The target is the RNA polymerase sigma-70 factor from Flavobacteriaceae.

Target sequence: MGEVDYKLLLKELKNSNEAAFKNLFQDYCPKVKSFLISVNLKKDLEDVIQETFITVWNKRETIDLEKSFDSYLFTIAKNYALKTLRKQVFVELQTPEIKIEEDSQNPENGLDLAFYNKTISSSLDRLPPKSKEVFKMRRYEGMSTKQVAEKLGIAPKTVENYMNTALSKLRKDLEHLTPLIVFFLLP

Starting binder sequence: SMPEEIEKSFDKLIEMVDEGKPESEIIKAARKMIKYFKKKLEKYGKNNPQIRKLLLVLLIFQIIQVLNPFKKSIEEFEKEIIKEFSQ

Predicted structure:
């Protein structure tokens, strides 16, 4: 399939051509699988893949040929991955006295927060030194913008600029893991 | 059950998007959904506040994905939710 004209293939899909659907599945399934592995969705991986492509088939008539199919497909896959992760987290929430271990070496136990913590820590280590310092004061030490400004002898606007730099970097580095960024940024 | 209640709320939100409801009306419904579940989840996992927070973040992010992630107004919605949780 390679770089063959996907617009023609999508037109055939919109006309309910099952062979076109199979060709799209074969081309894109490895990419969807790699995405799901990258967000540590190992349990239920096959179910999420199936739901993603079933949705593509069911909504095939509404596919916009003038927009990126990659973006459309990965939006669907991301939604099913989030649903799956949300269900896993809810099970953990109902289980009494479970501790979240940062160094978990057993990814088969469902929710693996150690993987996510390591990923975020690696991105934080790549921040410019001042942005990293301000981010840690604001987020981990619980200091207000004003308190950081006073401690560092800088304007509150400068503190805000360092925080915006840190947040912009984290969103870029962790684009596919945005929920984890928000989770670690919330007090 | 809470999982079923969450799925019903997502079904309603998705239906509003599919029916082409005004964007302002969909955003208002999404904010009501977030406030409702934030309060409902206060009863769960009092010994596990980090897990409760993670569930809420996942709910919010999935709501953002339903609101059409290609629009810039979604970025503003995301920032507003992060600010609300930071208080």
């Amino acid at each position: 399939m390679g770089e063959v004209d996907y617009k023609l293939l999508l037109k055939e899909l919109k006309n309910s051509n099952e062979a076109a659907f199979k060709n799209l599945f074969q081309d894109y399934c490895p990419k969807v699988k790699s995405f799901l592995i990258s967000v540590n969705l190992k349990k239920d991986l096959e179910d999420v893949i199936q739901e993603t492509f079933i949705t593509v088939w069911n909504k095939r008539e509404t596919i916009d040929l003038e927009k990126s199919f990659d973006s459309y497909l990965f939006t669907i896959a991301k939604n099913y991955a989030l649903k799956t992760l949300r269900k896993q987290v809810f099970v953990e929430l109902q289980t009494p006295e479970i501790k979240i271990e940062e160094d978990s070496q057993n990814p088969e136990n469902g929710l693996d927060l150690a993987f996510y913590n390591k990923t975020i820590s690696s991105s934080l280590d790549r921040l410019p030194p001042k942005s990293k310092e301000v981010f840690k004061m604001r987020r981990y030490e619980g200091m207000s913008t004003k308190q950081v400004a006073e401690k560092l002898g800088i304007a509150p606007k400068t503190v805000e600029n360092y925080m915006n730099t840190a947040l912009s970097k984290l969103r870029k580095d962790l684009e596919h893991l945005t929920p984890l960024i928000v989770f670690f940024l919330l007090p | 059950s809470m999982p079923e209640e969450i799925e019903k709320s997502f079904d309603k939100l998705i239906e509003m998007v599919d029916e082409g409801k005004p964007e302002s009306e969909i955003i208002k419904a999404a904010r009501k959904m977030i406030k409702y579940f934030k309060k409902k989840l206060e009863k769960y996992g009092k010994n596990n506040p980090q897990i409760r927070k993670l569930l809420l973040v996942l709910l919010i992010f999935q709501i953002i994905q339903v609101l059409n992630p290609f629009k810039k107004s979604i970025e503003e919605f995301e920032k507003e939710i992060i600010k609300e949780f930071s208080q």

Every structure and outcome here comes from computed predictions of the interface, not from measurement.

## Design 1: Q65R

Q65R is predicted to be harmful relative to the parent sequence, meaning the best binder so far. Q65, on the binder's third helix, rests against target K78. Arginine may bring unwelcome positive charge to that lysine, although the variant cannot be placed reliably enough to confirm this. The starting binder remains the parent sequence.

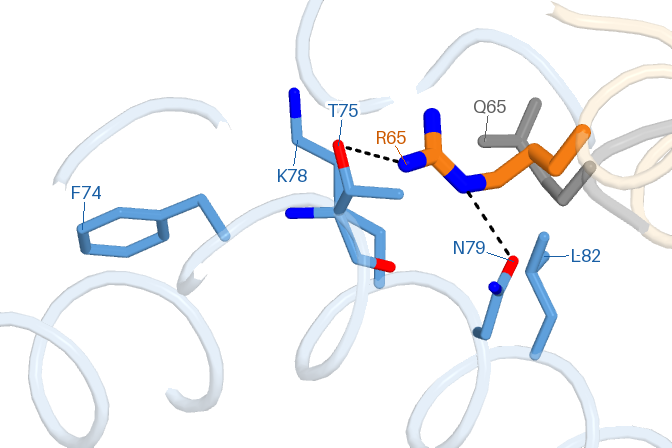
Q65R is shown with the old side chain in gray, the new one in orange, and target residues including K78, N79 and L82 in blue. Dashes in these pictures mark polar contacts in a single prediction; the discussion ignores those that don't recur across predictions.

## Design 2: L59R

The prediction for L59R is harmful, and the edit is dropped. In the parent sequence, L59 of helix 3 lies against target R86. The variant has no dependable modelled position, but repulsion between two neighboring arginines is a reasonable explanation.

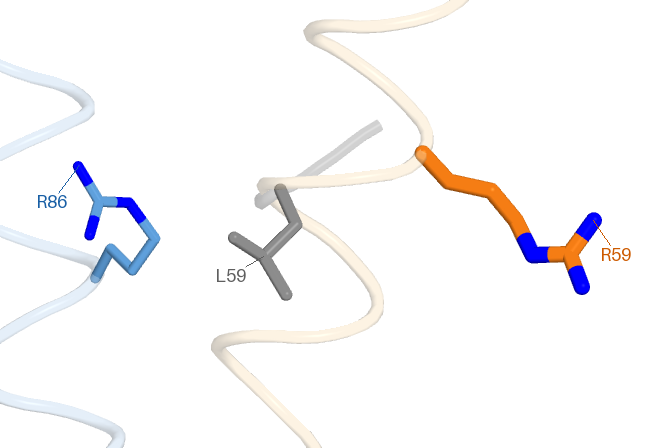
L59R is overlaid on the parent's pose beside target R86.

## Design 3: M2Q+F61Y

Together, M2Q+F61Y are predicted to be harmful, so neither is kept. Binder M2 in helix 1 contacts target F90, while binder F61 in helix 3 meets target T178 and P179. Both edits add polarity to largely nonpolar contacts. The resulting complex is uncertain, and either edit could be responsible.

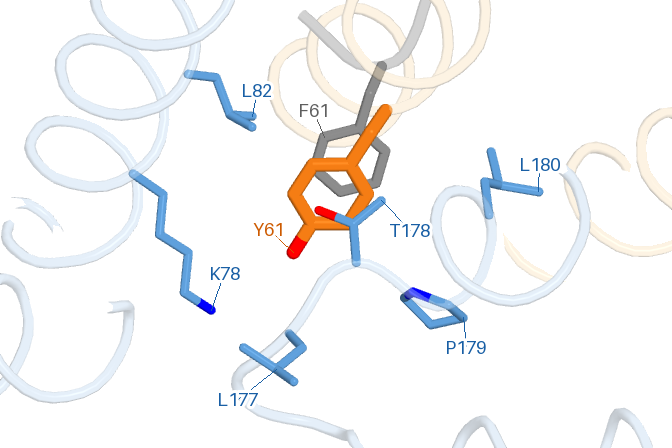
F61Y is shown with target residues including L82, T178 and P179.

## Design 4: I51V

I51V is predicted to be harmful and is set aside. I51, early in binder helix 3, sits against target E92 and L93. Valine keeps the branched shape but is one carbon smaller, so it may fall short of that surface. The variant's placement is too doubtful to check this.

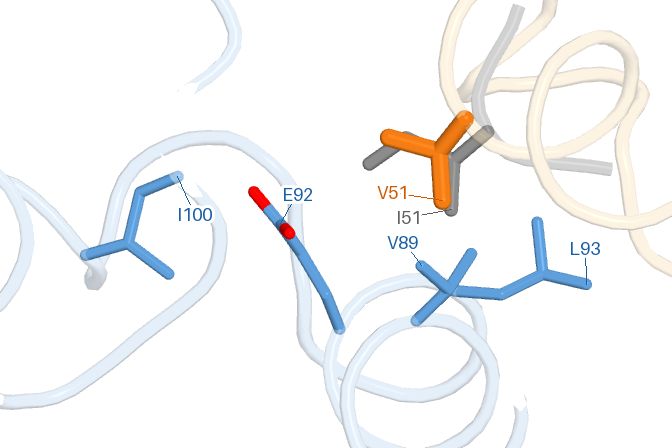
I51V appears among target V89, E92, L93 and I100.

## Design 5: P3L+N48D

P3L+N48D comes out as harmful in the prediction, leaving the parent sequence unchanged. P3 in binder helix 1 leans on target F90, and the binder's loop residue N48 grazes target L93 and E97. No clear arrangement emerges for the variant. Losing proline's compact ring could matter, as could placing an acid near E97, but the pair does not separate these effects.

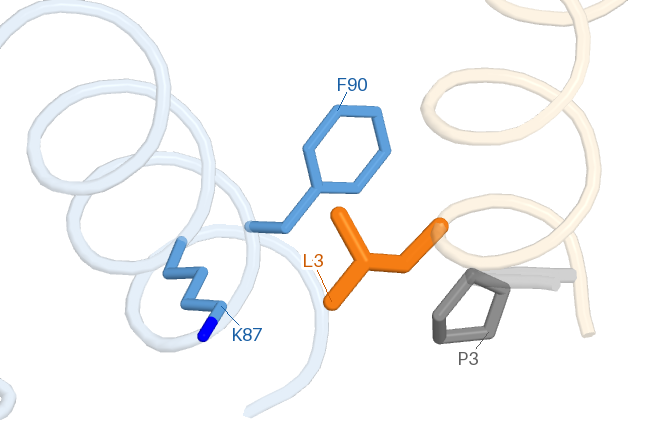
P3L is drawn next to target K87 and F90.

## Design 6: Y44E

Y44E is predicted to be harmless, but brings no gain and is not carried forward. The binder's loop tyrosine covers target F90 and L93, whereas glutamate finds no lasting partner. Binder L58 also loses target P179. The tyrosine seems dispensable here, perhaps because other binder residues also reach F90 and L93.

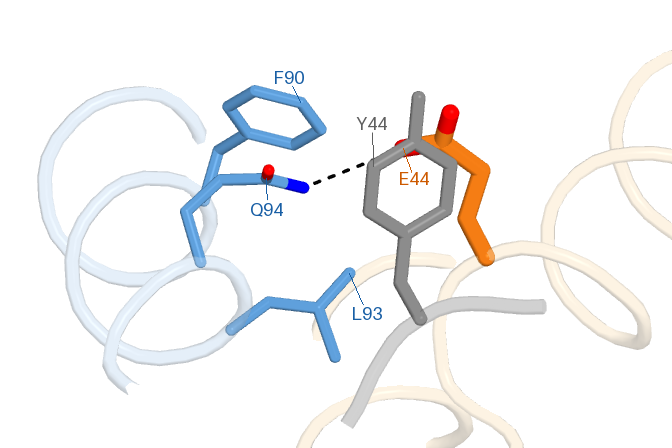
Y44E is shown with target F90, L93 and Q94.

## Design 7: L55F

L55F is predicted to be helpful. Leucine at this helix 3 position contacts target R86, V89 and F90; phenylalanine keeps those neighbors and extends to L93. The larger ring plausibly covers more of this mostly hydrophobic face of the target helix.

The binder also shifts. Its Q50 and L54 reach target F184, and its L58 trades target P179 for L180, while its I51 and F61 lose target E92 and T178, respectively. L55F enters the parent sequence.

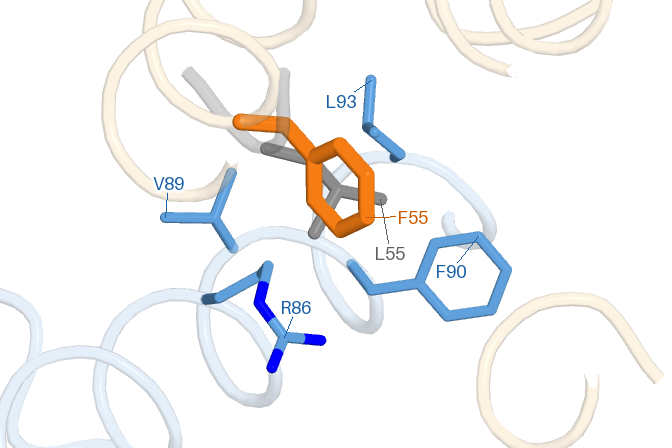
L55F is surrounded by target R86, V89, F90 and L93.

## Design 8: F55K

At the same position, F55K is predicted to be harmful. The ring that spans target R86, V89, F90 and L93 gives way to a flexible, charged chain, and the binding arrangement becomes uncertain. Burying lysine among nonpolar groups and beside an arginine is probably costly. F55 stays.

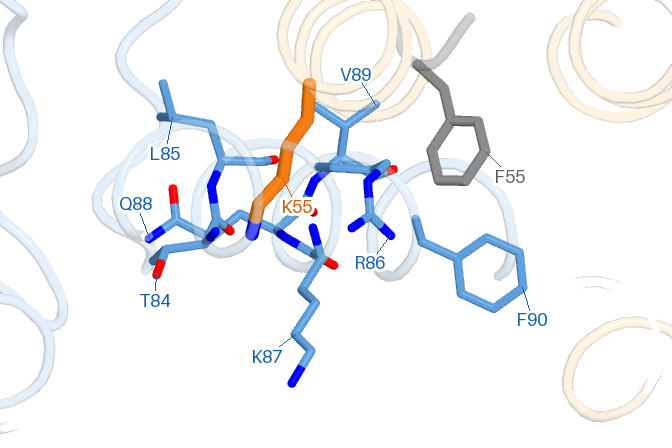
F55K is superimposed on the parent's pose, with target residues including R86, V89 and F90.

## Design 9: I81F

The prediction rates I81F as harmless. Neither side chain at this helix 4 position makes persistent contact with the target, which may explain the indifference. Elsewhere, binder Q62 gains target L82, binder Q50 and L54 lose target F184, and binder L58 loses target L180. With no net benefit, the edit is left out.

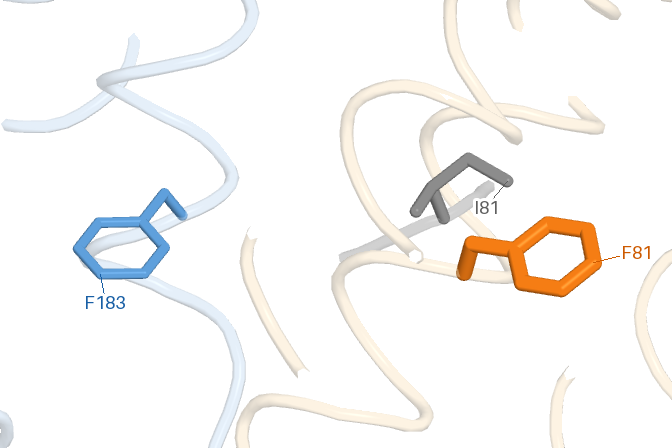
I81F is shown with target F183.

## Design 10: Q62Y

Q62Y is predicted to be very harmful. Q62 in binder helix 3 lies against target K83 and hydrogen-bonds to target R86. Tyrosine can also form hydrogen bonds, but its hydroxyl sits beyond a bulky, rigid ring and probably cannot reproduce the amide's geometry. The variant yields no trustworthy complex, and Q62 is retained.

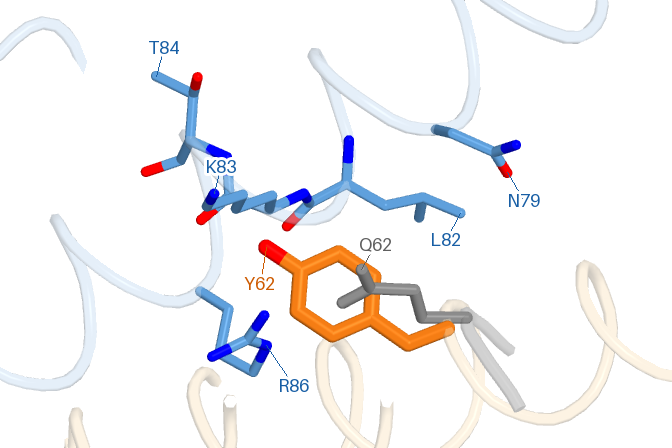
Q62Y is laid over the parent's pose near target L82, K83 and R86.

## Design 11: I6K+R52M

The pair I6K+R52M is predicted to be strongly harmful and is discarded. Binder I6 in helix 1 only brushes target R86, and binder R52 in helix 3 has similarly faint contact with target L93. These contacts do not explain so large a loss, and the variant's position is unresolved. Added charge near R86 or disturbed packing within the binder might contribute.

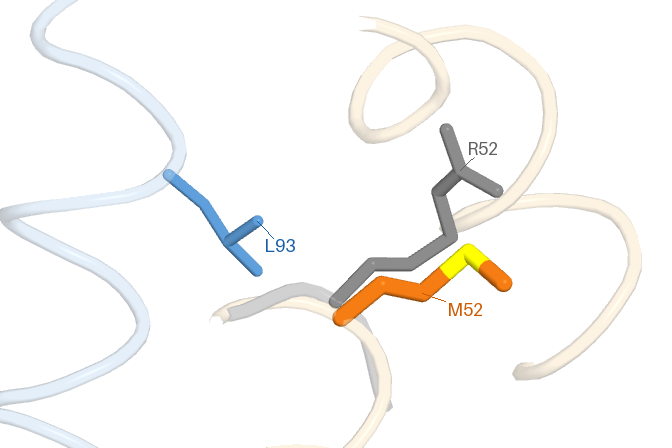
R52M is overlaid on the parent's pose beside target L93.

## Design 12: F61L

F61L is predicted to be helpful and joins L55F in the parent sequence. On helix 3, phenylalanine contacts target L82, P179, L180 and F183; leucine keeps L82 and otherwise meets T178 and I181. In binder helix 4, I82 gains target L180 and F85 gains target F184. Meanwhile, binder Q50 and L54 release F184, and binder V57 releases F183.

A smaller hydrophobic side chain may let the target's C-terminal segment settle more comfortably against the binder. The same exchange runs in the opposite direction at binder position 55, so the preferred size depends on the local surface.

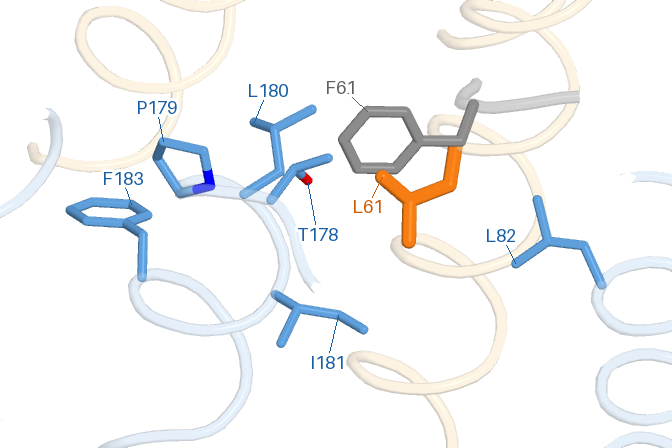
F61L is shown among target L82, T178, P179, L180, I181 and F183.

## Design 13: N48Q

N48Q is harmless by prediction and is not adopted. The binder's loop asparagine has no consistent target contact, and the longer glutamine only skims target E92, L93 and T95. Binder I51 gains target L113, and binder K53 touches target L186 and hydrogen-bonds to its backbone, while binder Y44 loses target L93. These changes add up to no clear advantage.

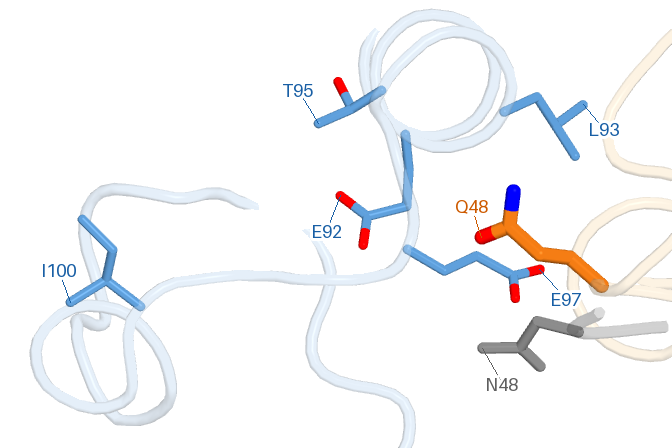
N48Q appears near target E92, L93, T95 and E97.

## Design 14: Q50K

Q50K is predicted to be harmless. Near the start of binder helix 3, glutamine makes glancing contact with target L113, L185 and P187; lysine instead meets target N109 as the binder shifts. Binder I82 loses target L180 and F183, and binder F85 loses target F184. Gains and losses may cancel, and the parent sequence stays as it is.

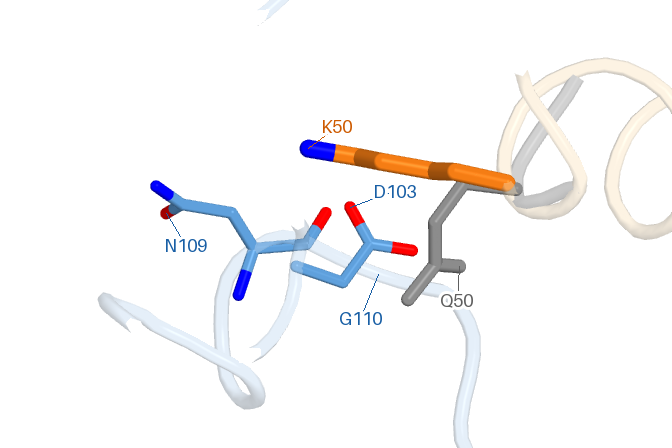
Q50K is shown near target D103, N109 and G110, with the old binder laid onto the new pose.

## Design 15: Q50K+N68R

The combination Q50K+N68R is predicted to be helpful. N68, at the far end of binder helix 3, has no stable target partner, but arginine hydrogen-bonds to the backbone of target F184 and L185 and rests against P187. Binder K50 only grazes target L111. In the shifted complex, binder E7, K53 and V57 gain target K83, L111 and L113, respectively. V57 gives up target F184, and binder I82 gives up target L180 and F183.

Because Q50K alone makes little difference, the gain points to N68R, at least alongside K50. Arginine's length and hydrogen-bond donors plausibly suit the backbone carbonyls near the end of the target chain. Both edits pass into the parent sequence.

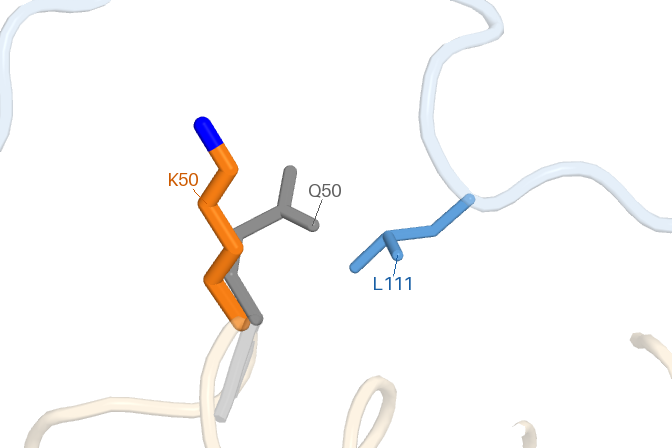
Q50K is shown beside target L111, with the old binder aligned to the new pose.

## Design 16: P3I

P3I is predicted to be severely harmful. Proline in binder helix 1 contacts target F90, whereas isoleucine ends up against target P179 in a rearranged complex. Binder E7 loses its salt bridge to target R86, and target F184 loses both its contact with binder L61 and its backbone hydrogen bond with binder Q65.

Proline's compact, constrained shape may help seat the start of the helix, a reading also consistent with P3L+N48D. P3 is kept.

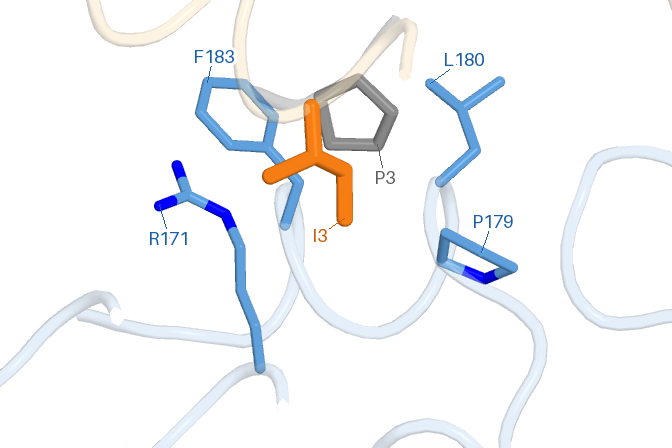
P3I is drawn with target R171, P179, L180 and F183, with the old binder placed on the new pose.

## Design 17: N48R+L59I

Taken together, N48R+L59I are predicted to be harmless. Where binder N48 hardly reaches target E97, arginine forms salt bridges with target E92 and E97 and hydrogen-bonds to the E92 backbone. At binder position 59, isoleucine keeps only a trace of leucine's contact with target R86. The effects may offset each other, or exposed salt bridges may simply be worth little. Neither edit is retained.

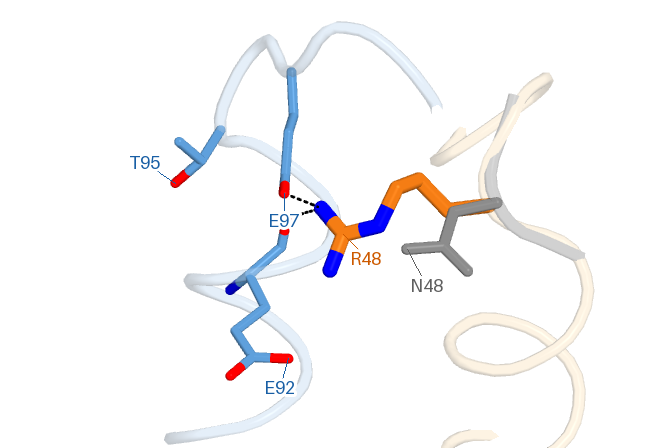
N48R is shown with target E92, T95 and E97.

## Design 18: L61F

The reversal L61F is predicted to be highly harmful. Binder L61 now nestles against target L82, F184 and L185, and phenylalanine keeps only L82. Binder Q65 and R68 both lose their hydrogen bonds to the target F184 backbone, and binder L58 loses target V89. The ring probably crowds the target's C-terminal segment, in agreement with the benefit of F61L. Leucine stays.

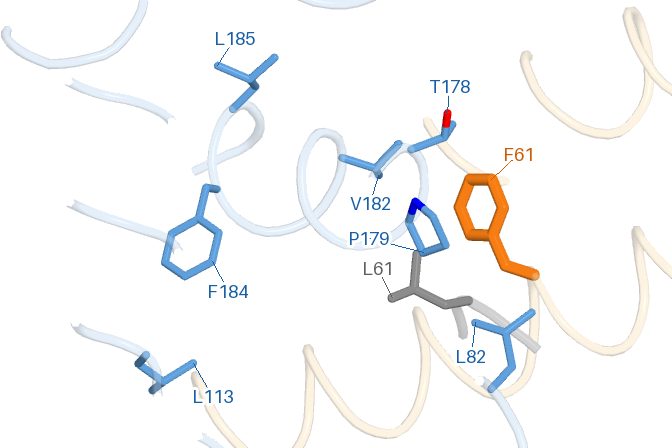
L61F appears among target residues including L82, F184 and L185.

## What the predictions favor

The best overall is design 15, which carries Q50K+L55F+F61L+N68R. Its interface is modelled with confidence and is predicted to be far better than that of the starting binder.

Final binder sequence: SMPEEIEKSFDKLIEMVDEGKPESEIIKAARKMIKYFKKKLEKYGKNNPKIRKLFLVLLILQIIQVLRPFKKSIEEFEKEIIKEFSQ

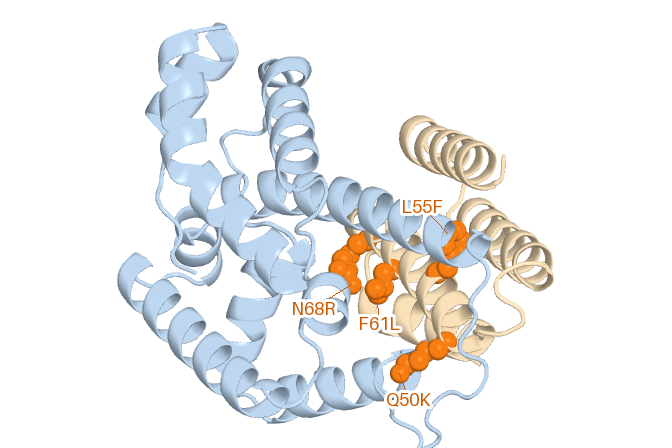
The whole final complex shows the target in pale blue, the binder in pale orange, and side chains that differ from the start as orange spheres.

The predictions favor a binder whose third helix presents a hydrophobic face to the target helix running through L82, V89, F90 and L93. Binder position 55 does best with phenylalanine and position 61 with the smaller leucine, while position 51 prefers isoleucine to valine. Binder L54, L58 and L59 fill out this face, and binder V57, I60 and I82 meet target L113.

Polar contacts border that core. Binder E7 forms salt bridges with target K83 and R86, and binder Q62 offers R86 an amide. Glutamine at binder position 65 and arginine at 68 engage the target backbone around F184. On helix 1, proline is favored at position 3, against target F90.

The predictions disfavor positive charge at binder positions 55, 59 and 65, near the target's basic residues, as well as aromatic bulk at 61 or 62. Removing the loop contacts at binder position 44 or adding some at 48 changes little, suggesting that fit along the helices matters more.